# Reshaping a nanobody's grip on dihydropteroate synthase

The target is bacterial dihydropteroate synthase, and the binder is a nanobody.

Target sequence: MKIGNFKFDLENRTAVVGIVNLTDDSFSGDGIGSDIDKALNLIKLFTDSGVDIIDLGAESTRPKSLYENVIEISENQEIDRVVSVIENLRKISDVPVSIDTRKSKVAHEAVKAGANIINDISMLEYDDEMIEVVKSSSIPYILTHNKPLETNNSVAEQVKIDLIEKIDYLDSNGVDSNKIILDPGFGFNKNYEQNIELHRNLDQICNLGIPVLVGTSRKSFLGEIAGSVSIEEREEISIASVIVCREKGAKLFRVHDAAAVKNLLEFIEKLS

Starting nanobody sequence: EVQLVESGGGLVQAGGSLRLSCVASGITVEKAALAWYRQPPGNERDWVATIHKRIIGYADSVKGRFTVSRDNAKNTLYLQMNSLEPEDTATYYCWDYRNKIWGQGTLVTVSS

The two are predicted to dock like this:
């Protein structure tokens, strides 16, 4: 698969997607806000470590809490943050950038600035104009399962059905299926047991022959595995989840500690 | 009206081969997202294979033995089943993802 100026052999190798969060939220410990220098320094740390793709986003998707440092920004502020980072990054690096947004105008401006993937966690359900940006840009699109599950199918089966239906929709609107990356949507509209079942049966989705990206890093359902675990313990479990998902056939891993995960996956691939 | 009609089932000895057909009307198999499923006696339906344009996927239990294909001129989906084992005994169904339509099924019995 071609992503920016790079060709990825996703049949035989994995890719690590490093999370760069431009939100003002400090609760998760990963928000950088509008500080371009901090963003570029983190990206440099990732690229120096061999991280393959940078996932860039400025919109918080955290559960709403009136007593936390949740700061919502306008669409124009979201554009300003992501475009400023991408434009400065392109002065020094060709590293592939995935834009994490559900808003078509943010995606459009980010692609103009040099983004190489659209990562839309809404399944095209948030912004009706997003499909036109996907079509016109002709860059990879991450299709994330993010809808309530129907009760008469297993989790993996329902996720597979919903993803194929949306692929058919995209194809009917002129989006090349070779440009699609699937995300089974761990933690999106799924309870603890549903996320565990999805891990166990991820091979059903990976066996579709479309590259699968997983994003389990630091998600709240990981804390439920051992009752209540610390953020540090979630990081360890996040790595275990990546390894399990890789064994099931996942090829892209969206993670916070991307440098460490890249090192681990490089070692594992040498053992293959 | 969308209809899917399976045929080609029957009795076969272990190690043998069969080719199942699914004739479609009301859709075009060239463009449709279609699948094969199977229901073993007394069990739930299991996914076998999916085809949508160049997207072709198989369950681990059938990889390397089964091949899904299409004949666009006949508007027909095929499942070529090789190296059959008794565990492959099931009623086989085709499925249309968009319209959520099943065929009536065709029974495959693999004898030891």
């Amino acid at each position: 698969m071609k992503i920016g100026n790079f060709k990825f052999d996703l049949e035989n190798r994995t890719a690590v997607v490093g999370i760069v969060n431009l939100t003002d939220d400090s609760f998760s410990g990963d928000g950088i806000g509008s500080d371009i220098d901090k963003a570029l320094n983190l990206i440099k740390l990732f690229t120096d470590s061999g991280v393959d793709i940078i996932d860039l986003g400025a919109e918080s998707t955290r559960p709403k809490s009136l007593y936390e440092n949740v700061i919502e920004i306008s669409e124009n502020q979201e554009i300003d943050r992501v475009v400023s980072v991408i434009e400065n990054l392109r002065k020094i690096s060709d590293v592939p950038v995935s834009i994490d947004t559900r808003k078509s105008k943010v995606a459009h401006e980010a692609v103009k600035a040099g983004a190489n993937i659209i990562n839309d966690i809404s399944m095209l359900e948030y912004d009706d104009e997003m499909i036109e940006v996907v079509k016109s840009s002709s860059i990879p699109y991450i299709l994330t399962h993010n809808k309530p599950l129907e009760t008469n199918n297993s989790v993996a089966e329902q996720v597979k059905i919903d993803l194929i239906e949306k692929i058919d929709y995209l194809d009917s609107n002129g989006v090349d299926s070779n440009k699609i990356i699937l995300d089974p949507g761990f933690g999106f509209n799924k309870n603890y047991e549903q996320n565990i079942e999805l891990h166990r049966n991820l091979d059903q989705i990976c066996n579709l022959g479309i590259p699968v990206l997983v994003g389990t890093s630091r998600k709240s359902f990981l804390g439920e595995i051992a009752g209540s675990v610390s953020i540090e313990e979630r990081e360890e479990i996040s790595i275990a989840s990546v390894i399990v998902c890789r064994e099931k056939g996942a090829k892209l891993f969206r993670v916070h500690d991307a440098a460490a995960v890249k090192n681990l996956l490089e070692f594992i691939e040498k053992l293959s | 009206e969308v209809q899917l009609v399976e045929s080609g089932g029957g009795l076969v000895q272990a190690g043998g081969s069969l080719r199942l057909s699914c004739v479609a009307s009301g859709i075009t198999v060239e463009k449709a997202a279609l699948a094969w499923y199977r229901q073993p006696p007394g069990n739930e339906r299991d996914w076998v294979a999916t085809i949508h344009k160049r997207i072709i996927g198989y369950a681990d239990s059938v990889k390397g033995r089964f091949t899904v294909s299409r004949d666009n001129a006949k508007n027909t989906l095929y499942l070529q089943m090789n190296s059959l084992e008794p565990e492959d005994t099931a009623t086989y169904y085709c499925w249309d993802y968009r319209n959520k339509i099943w065929g009536q099924g065709t029974l495959v019995t693999v004898s030891s």

Everything said here about structure and binding is computed, not measured in a laboratory. Residues are numbered sequentially along each chain as shown, not by an antibody scheme.

## Ile55Thr and Arg98His

Q: Is the mutant with Ile55Thr and Arg98His a stronger or weaker binder than the starting design?

A: Much weaker, by prediction. In the starting design, Ile55 in CDR2 packs against the target's Ile210, while Arg98 in CDR3 forms a salt bridge with Asp168 and a hydrogen bond with Ser172. The model finds no trustworthy placement for the mutant, so its new contacts are unknown. Threonine is less greasy than isoleucine, and histidine is a less dependable positive charge than arginine, so either change may hurt; the pair can't be separated. The starting design remains the best so far.

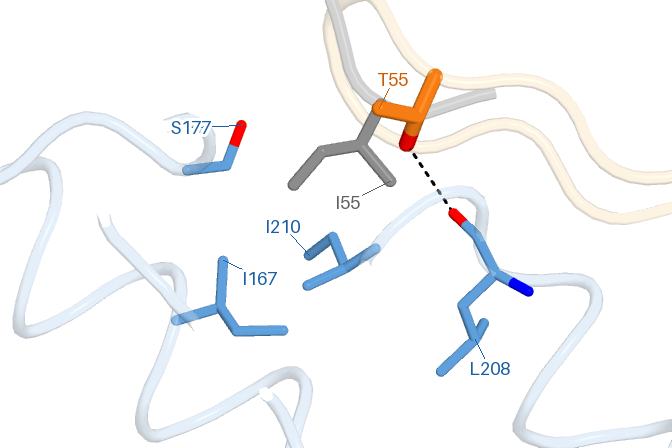
Ile55Thr on the nanobody, shown with target residues Ile167, Ser177, Leu208 and Ile210; the old side chain is gray, the new one orange and the target blue. These views use one predicted model apiece and draw its polar contacts as dashes; the text goes by what most predictions agree on, which may be fewer bonds.

## Gly57Pro

Q: Is the Gly57Pro mutant worse at binding than the best design so far?

A: Yes, it is predicted to be much worse. Gly57 sits in CDR2, with only marginal contact with the target's Asn207 and Leu208. The mutant's position on the target can't be modelled reliably. Proline is far more rigid than glycine, so the likely problem is a loop that can no longer take its former shape. The mutation is dropped.

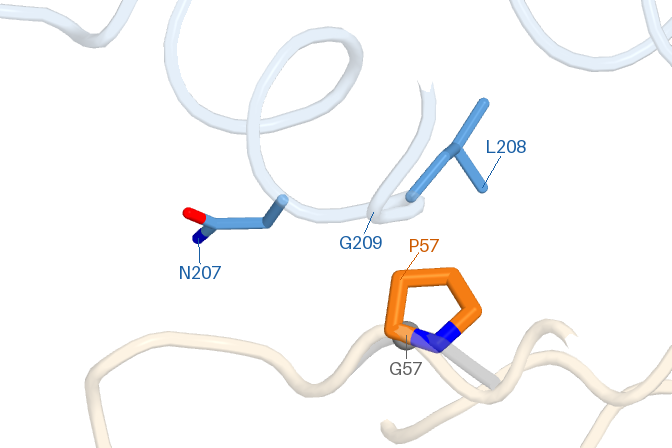
Gly57Pro, laid onto the earlier design's pose, near target residues Asn207, Leu208 and Gly209.

## Ile56Val and Tyr97Trp

Q: Does the mutant with Ile56Val and Tyr97Trp weaken or strengthen the association of the nanobody with the target?

A: It is expected to weaken it greatly. Ile56, in CDR2, only grazes the target's Leu208. Tyr97, in CDR3, does more, packing against Ile161 and Ile164. No dependable complex emerges for the double mutant. Tryptophan is bulkier than tyrosine and may not fit the same space, but this pairing alone can't assign the blame. The best design so far is still the starting one.

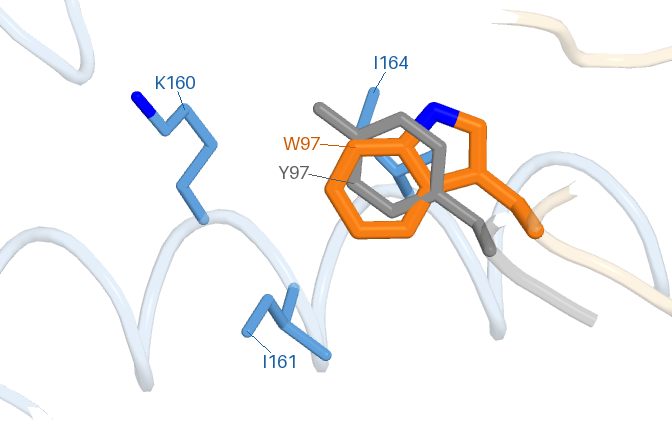
Tyr97Trp, with target residues Lys160, Ile161 and Ile164.

## His52Phe and Arg54Glu

Q: Is the mutant with His52Phe and Arg54Glu a stronger or weaker binder than the best design so far?

A: Stronger, according to the prediction. Both positions are in CDR2. His52 hydrogen-bonds to the target's Asp168 and packs against Asp168 and Asp171. Phe52 gives up the hydrogen bond but keeps that packing and adds Ile167. Residue 54 has no steady contact with the target before or after. Nearby, the nanobody's Ile55 gains packing against Ser177. The greasy ring's contact with Ile167 is a plausible source of the gain, though the effect of Arg54Glu isn't isolated. Both mutations are carried forward.

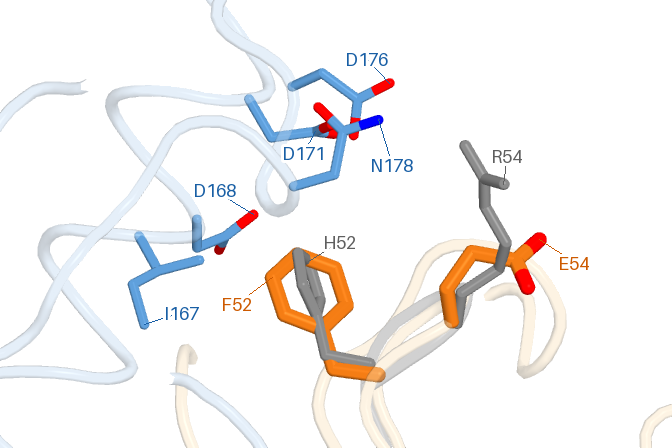
His52Phe and Arg54Glu, with target residues Ile167, Asp168, Asp171, Asp176 and Asn178.

## Ile55Leu and Tyr97Phe

Q: Is the mutant with Ile55Leu and Tyr97Phe worse at binding than the best design so far?

A: Yes, much worse in the prediction. Before the change, Ile55 packs against the target's Ser177 and Ile210, and Tyr97 against Ile161 and Ile164. Afterwards the modelled pose is too uncertain to read. Both replacements stay hydrophobic, so lost greasiness is not an obvious explanation. Phenylalanine does lack tyrosine's hydroxyl, but the contacts don't show whether that matters, or which mutation does the damage. Neither is kept.

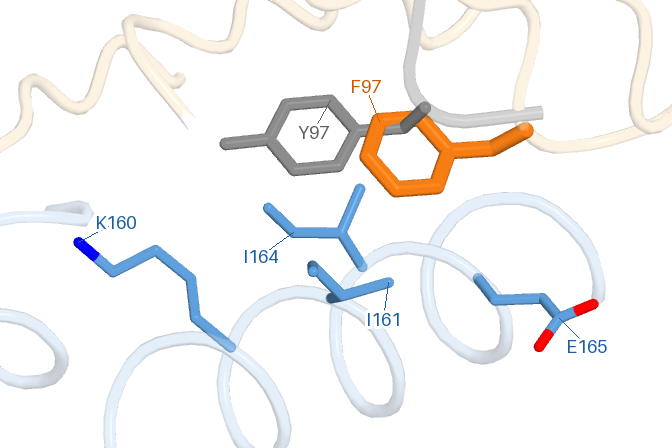
Tyr97Phe, with target residues Lys160, Ile161, Ile164 and Glu165.

## Ile56Arg

Q: Does the Ile56Arg mutant weaken or strengthen the association of the nanobody with the target?

A: It is predicted to strengthen it. In CDR2, Arg56 remains at the edge of the interface, as marginal to the target's Asn207 and Leu208 as Ile56 was. Elsewhere, the nanobody's Lys63 gains a hydrogen bond to Asn207, while Ile55 loses its packing against Ser177. These small exchanges don't clearly explain the improvement. Ile56Arg joins the best design so far.

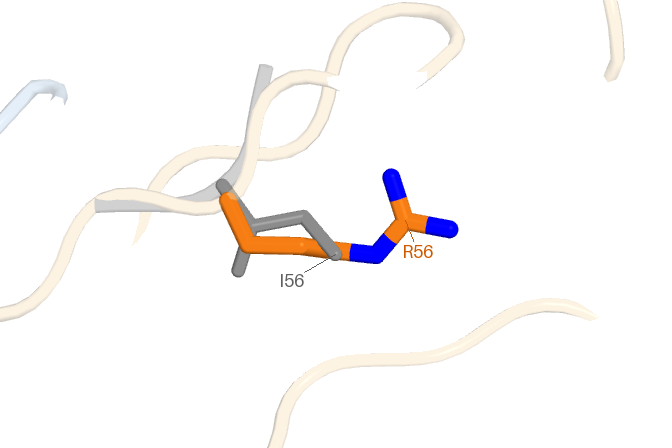
Ile56Arg in CDR2, with no target residue close enough to be drawn.

## Ala59His and Tyr97Arg

Q: Is the mutant with Ala59His and Tyr97Arg a stronger or weaker binder than the best design so far?

A: Much weaker, the model predicts. Ala59, at the end of CDR2, lightly touches the target's Asn207; Tyr97 packs against Ile161 and Ile164. The mutant has no reliable modelled position. Arginine would bring a charge to that greasy pair, a likely mismatch, but the larger histidine at 59 could also contribute. Both mutations are set aside.

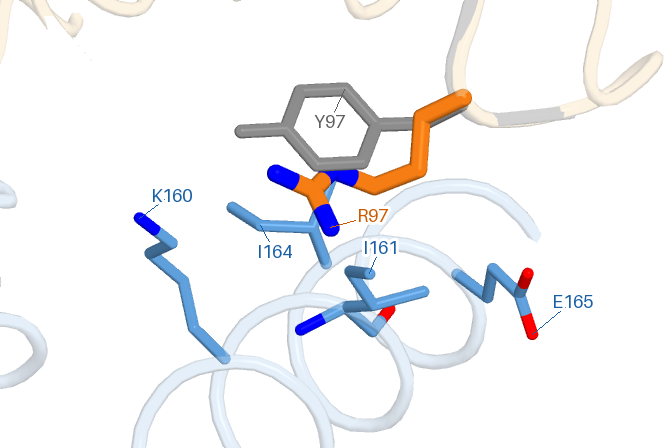
Tyr97Arg, laid onto the earlier design's pose, with target residues Lys160, Ile161, Ile164 and Glu165.

## Tyr97Trp

Q: Is the Tyr97Trp mutant worse at binding than the best design so far?

A: Yes, it is computed to be much worse, this time with no second mutation to share the blame. Tyr97 packs against the target's Ile161 and Ile164. Trp97 instead packs against Lys160, Asn207 and Leu208, and the whole nanobody shifts. Trp47 and Thr50 gain hydrogen bonds to the backbone of Asn207, and Phe52 reaches Ile164, but Tyr37 loses its contacts with Glu157. The larger side chain probably doesn't fit tyrosine's place, and the new contacts don't make up for it. Tyr97 stays.

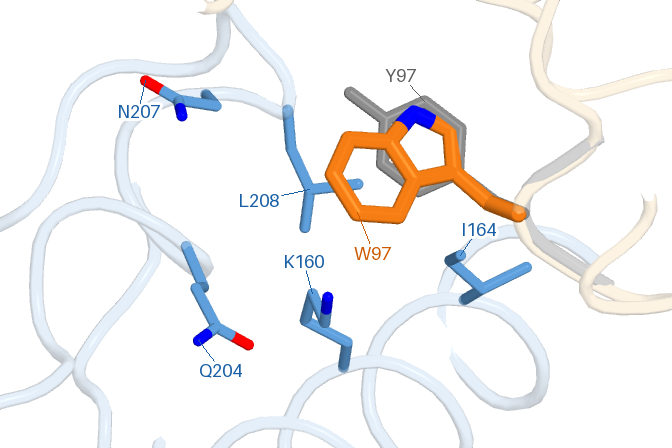
Tyr97Trp, with the old nanobody laid onto the new pose, near target residues Lys160, Ile164, Gln204, Asn207 and Leu208.

## Thr50Ser and Tyr58Lys

Q: Does the mutant with Thr50Ser and Tyr58Lys weaken or strengthen the association of the nanobody with the target?

A: It weakens it greatly, by prediction. Both residues belong to CDR2. Thr50 packs against the target's Leu208, and Tyr58 hydrogen-bonds to Asn207 through its own backbone. The mutant's pose can't be trusted. Serine lacks threonine's methyl group, and lysine replaces an aromatic ring with a flexible charge; either could matter, and the test doesn't separate them. The best design so far is unchanged.

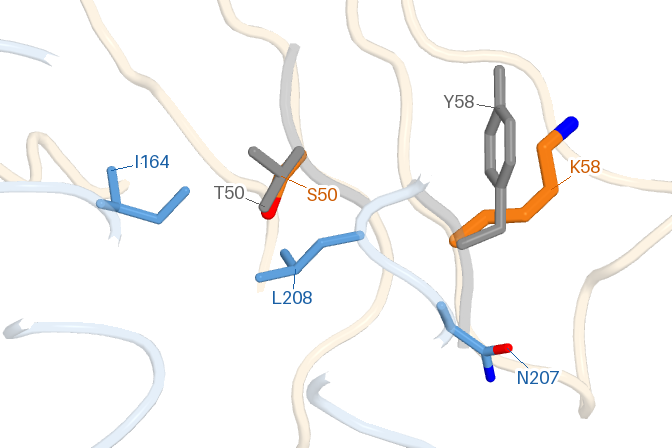
Tyr58Lys and Thr50Ser, with target residues Ile164, Asn207 and Leu208.

## Gly57Ile

Q: Is the Gly57Ile mutant a stronger or weaker binder than the best design so far?

A: Stronger, in the model's estimate. Gly57 has only marginal contact with the target's Asn207 and Leu208, whereas Ile57 packs against Lys160 and Ile164. The nanobody also shifts: Ala33 now packs against Asp168, and Trp47 against Glu157 and Ile161, while Tyr37 gives up its contacts with Glu157 and Trp47 leaves Lys160. The added hydrophobic side chain likely helps by covering Ile164. Gly57Ile is carried forward.

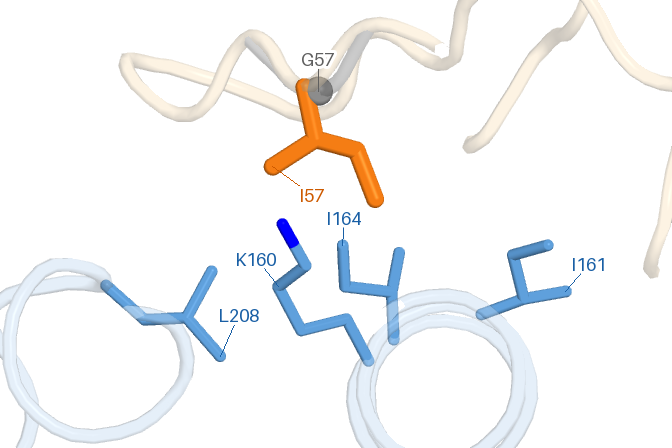
Gly57Ile, with the old nanobody laid onto the new pose, near target residues Lys160, Ile161, Ile164 and Leu208.

## Arg98Asp

Q: Is the Arg98Asp mutant worse at binding than the best design so far?

A: Yes, much worse by prediction. Arg98 forms a salt bridge with the target's Asp168, hydrogen-bonds to that residue's backbone and packs against Ser172. Asp98 loses all of this and sets one negative charge near another. Repulsion in place of attraction is the likely reason. Arg98 is retained.

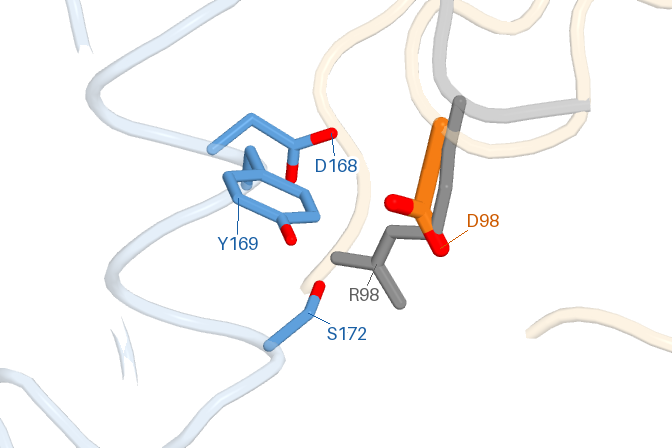
Arg98Asp, with target residues Asp168, Tyr169 and Ser172.

## Phe52Tyr

Q: Does the Phe52Tyr mutant weaken or strengthen the association of the nanobody with the target?

A: Neither; the two are predicted to be about equal. Tyr52 still packs against the target's Ile164, Ile167 and Asp168, and exchanges packing against Asp171 for a hydrogen bond to it. The nanobody's Lys63 also comes near Lys160, a like charge. Keeping the large aromatic ring probably preserves most of what Phe52 offers. With no predicted gain, the best design so far keeps Phe52.

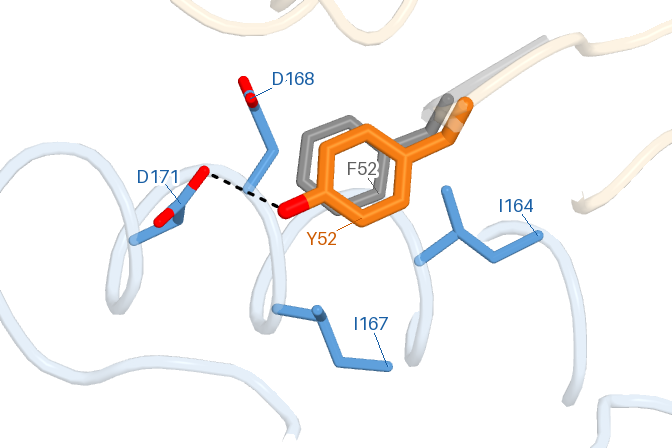
Phe52Tyr, with target residues Ile164, Ile167, Asp168 and Asp171.

## Ile57Gln

Q: Is the Ile57Gln mutant a stronger or weaker binder than the best design so far?

A: Much weaker, as modelled. Ile57 packs against the target's Lys160 and Ile164. Gln57 hydrogen-bonds to Lys160 and packs against Leu208, but leaves Ile164, and Tyr97 loses its packing against Ile161. A polar side chain seems a poor substitute for a greasy one here, even with a new hydrogen bond. Ile57 stays.

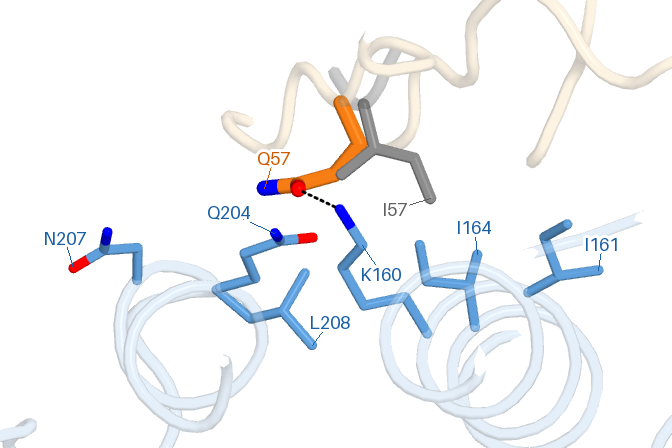
Ile57Gln, with target residues Lys160, Ile161, Ile164, Gln204, Asn207 and Leu208.

## Phe52His

Q: Is the Phe52His mutant worse at binding than the best design so far?

A: Yes, the prediction makes it much worse. His52 still packs against the target's Ile164, Ile167 and Asp168 and adds a hydrogen bond to Asp168, but no longer packs against Asp171. Histidine's ring is smaller and more polar than phenylalanine's, so it probably fills this partly greasy site less well. The mutation is not adopted.

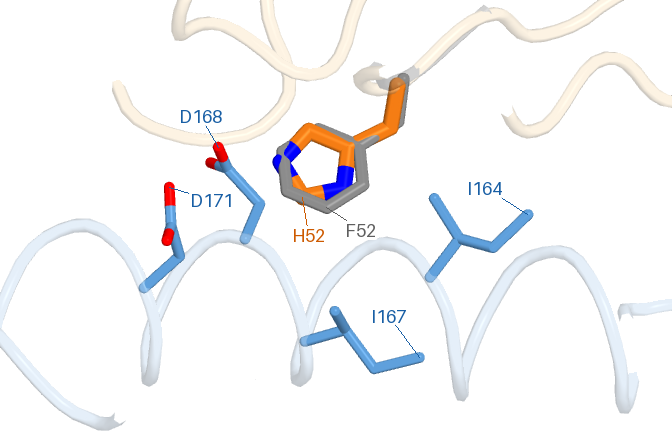
Phe52His, with target residues Ile164, Ile167, Asp168 and Asp171.

## Phe52His and Ile57Ala

Q: Does the mutant with Phe52His and Ile57Ala weaken or strengthen the association of the nanobody with the target?

A: It is expected to weaken it greatly. Phe52 packs against the target's Ile164, Ile167, Asp168 and Asp171, and Ile57 against Lys160 and Ile164. The double mutant yields no pose worth interpreting. Phe52His is already predicted to be harmful alone; alanine's small side chain would also cover less of Ile164, but its own share is unknown. Both original residues remain.

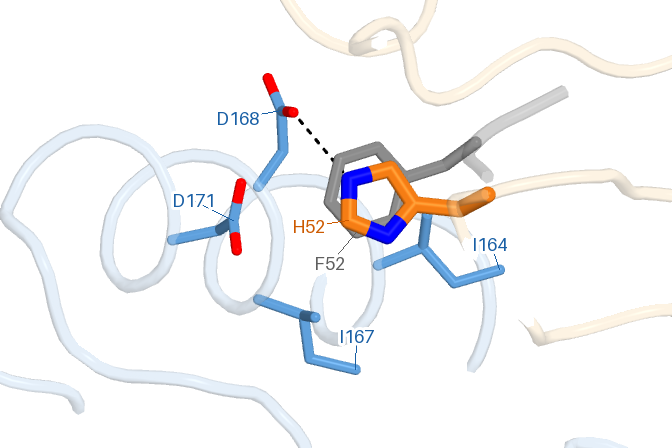
Phe52His, with target residues Ile164, Ile167, Asp168 and Asp171.

## Ala33Val

Q: Is the Ala33Val mutant a stronger or weaker binder than the best design so far?

A: Much weaker, by prediction. Ala33, in CDR1, packs against the target's Asp168 and hydrogen-bonds to it through its own backbone. Val33 keeps the packing but loses the hydrogen bond. Ile57 gains contact with Ile161, while Thr50 loses Ile164 and Phe52 loses Asp171. Valine's extra bulk probably disturbs a close fit. Ala33 stays.

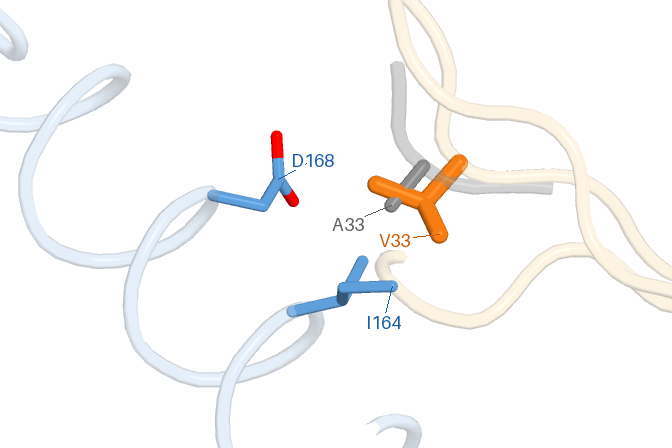
Ala33Val, with target residues Ile164 and Asp168.

## The final design

The overall best is the Gly57Ile mutant, which also carries His52Phe, Arg54Glu and Ile56Arg. It is predicted to bind far better than the starting design.

Final nanobody sequence: EVQLVESGGGLVQAGGSLRLSCVASGITVEKAALAWYRQPPGNERDWVATIFKEIRIYADSVKGRFTVSRDNAKNTLYLQMNSLEPEDTATYYCWDYRNKIWGQGTLVTVSS

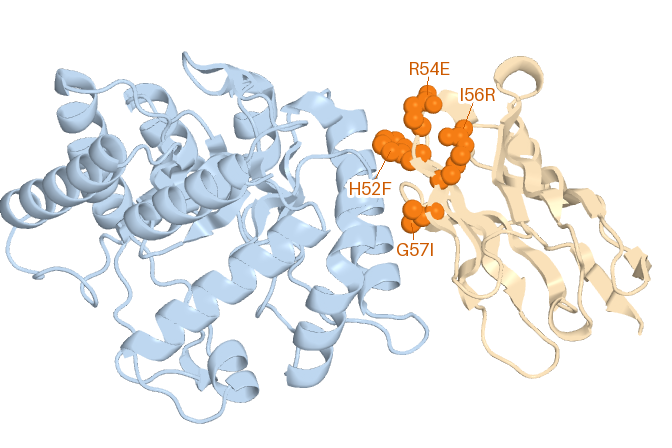
The whole final complex, with the target pale blue, the nanobody pale orange and the side chains that differ from the start as orange spheres.

## What this target wants from a binder

The predictions favor a nanobody that combines greasy contacts with well-placed positive charge. At position 52, a large aromatic ring suits the target's Ile164, Ile167 and Asp168: phenylalanine and tyrosine come out about equal, and histidine much worse. At 57, isoleucine over Lys160 and Ile164 is favored; proline and glutamine are best avoided, while alanine was tested only alongside a harmful mutation.

In CDR3, keep Arg98 to pair with Asp168, and never put a negative charge there. Keep Tyr97 beside Ile161: tryptophan is predicted to be harmful by itself, while phenylalanine and arginine failed only in combination. Small Ala33 suits the close contact with Asp168 better than valine does.

Lys53 and Lys100 form modelled salt bridges with the target's Asp171 and Glu165, so keeping them is sensible, though neither was varied. Arginine at 56 is favored without a clear contact to explain it. The evidence at 50, 54, 55, 58 and 59 comes only from paired mutations, so advice there must stay tentative.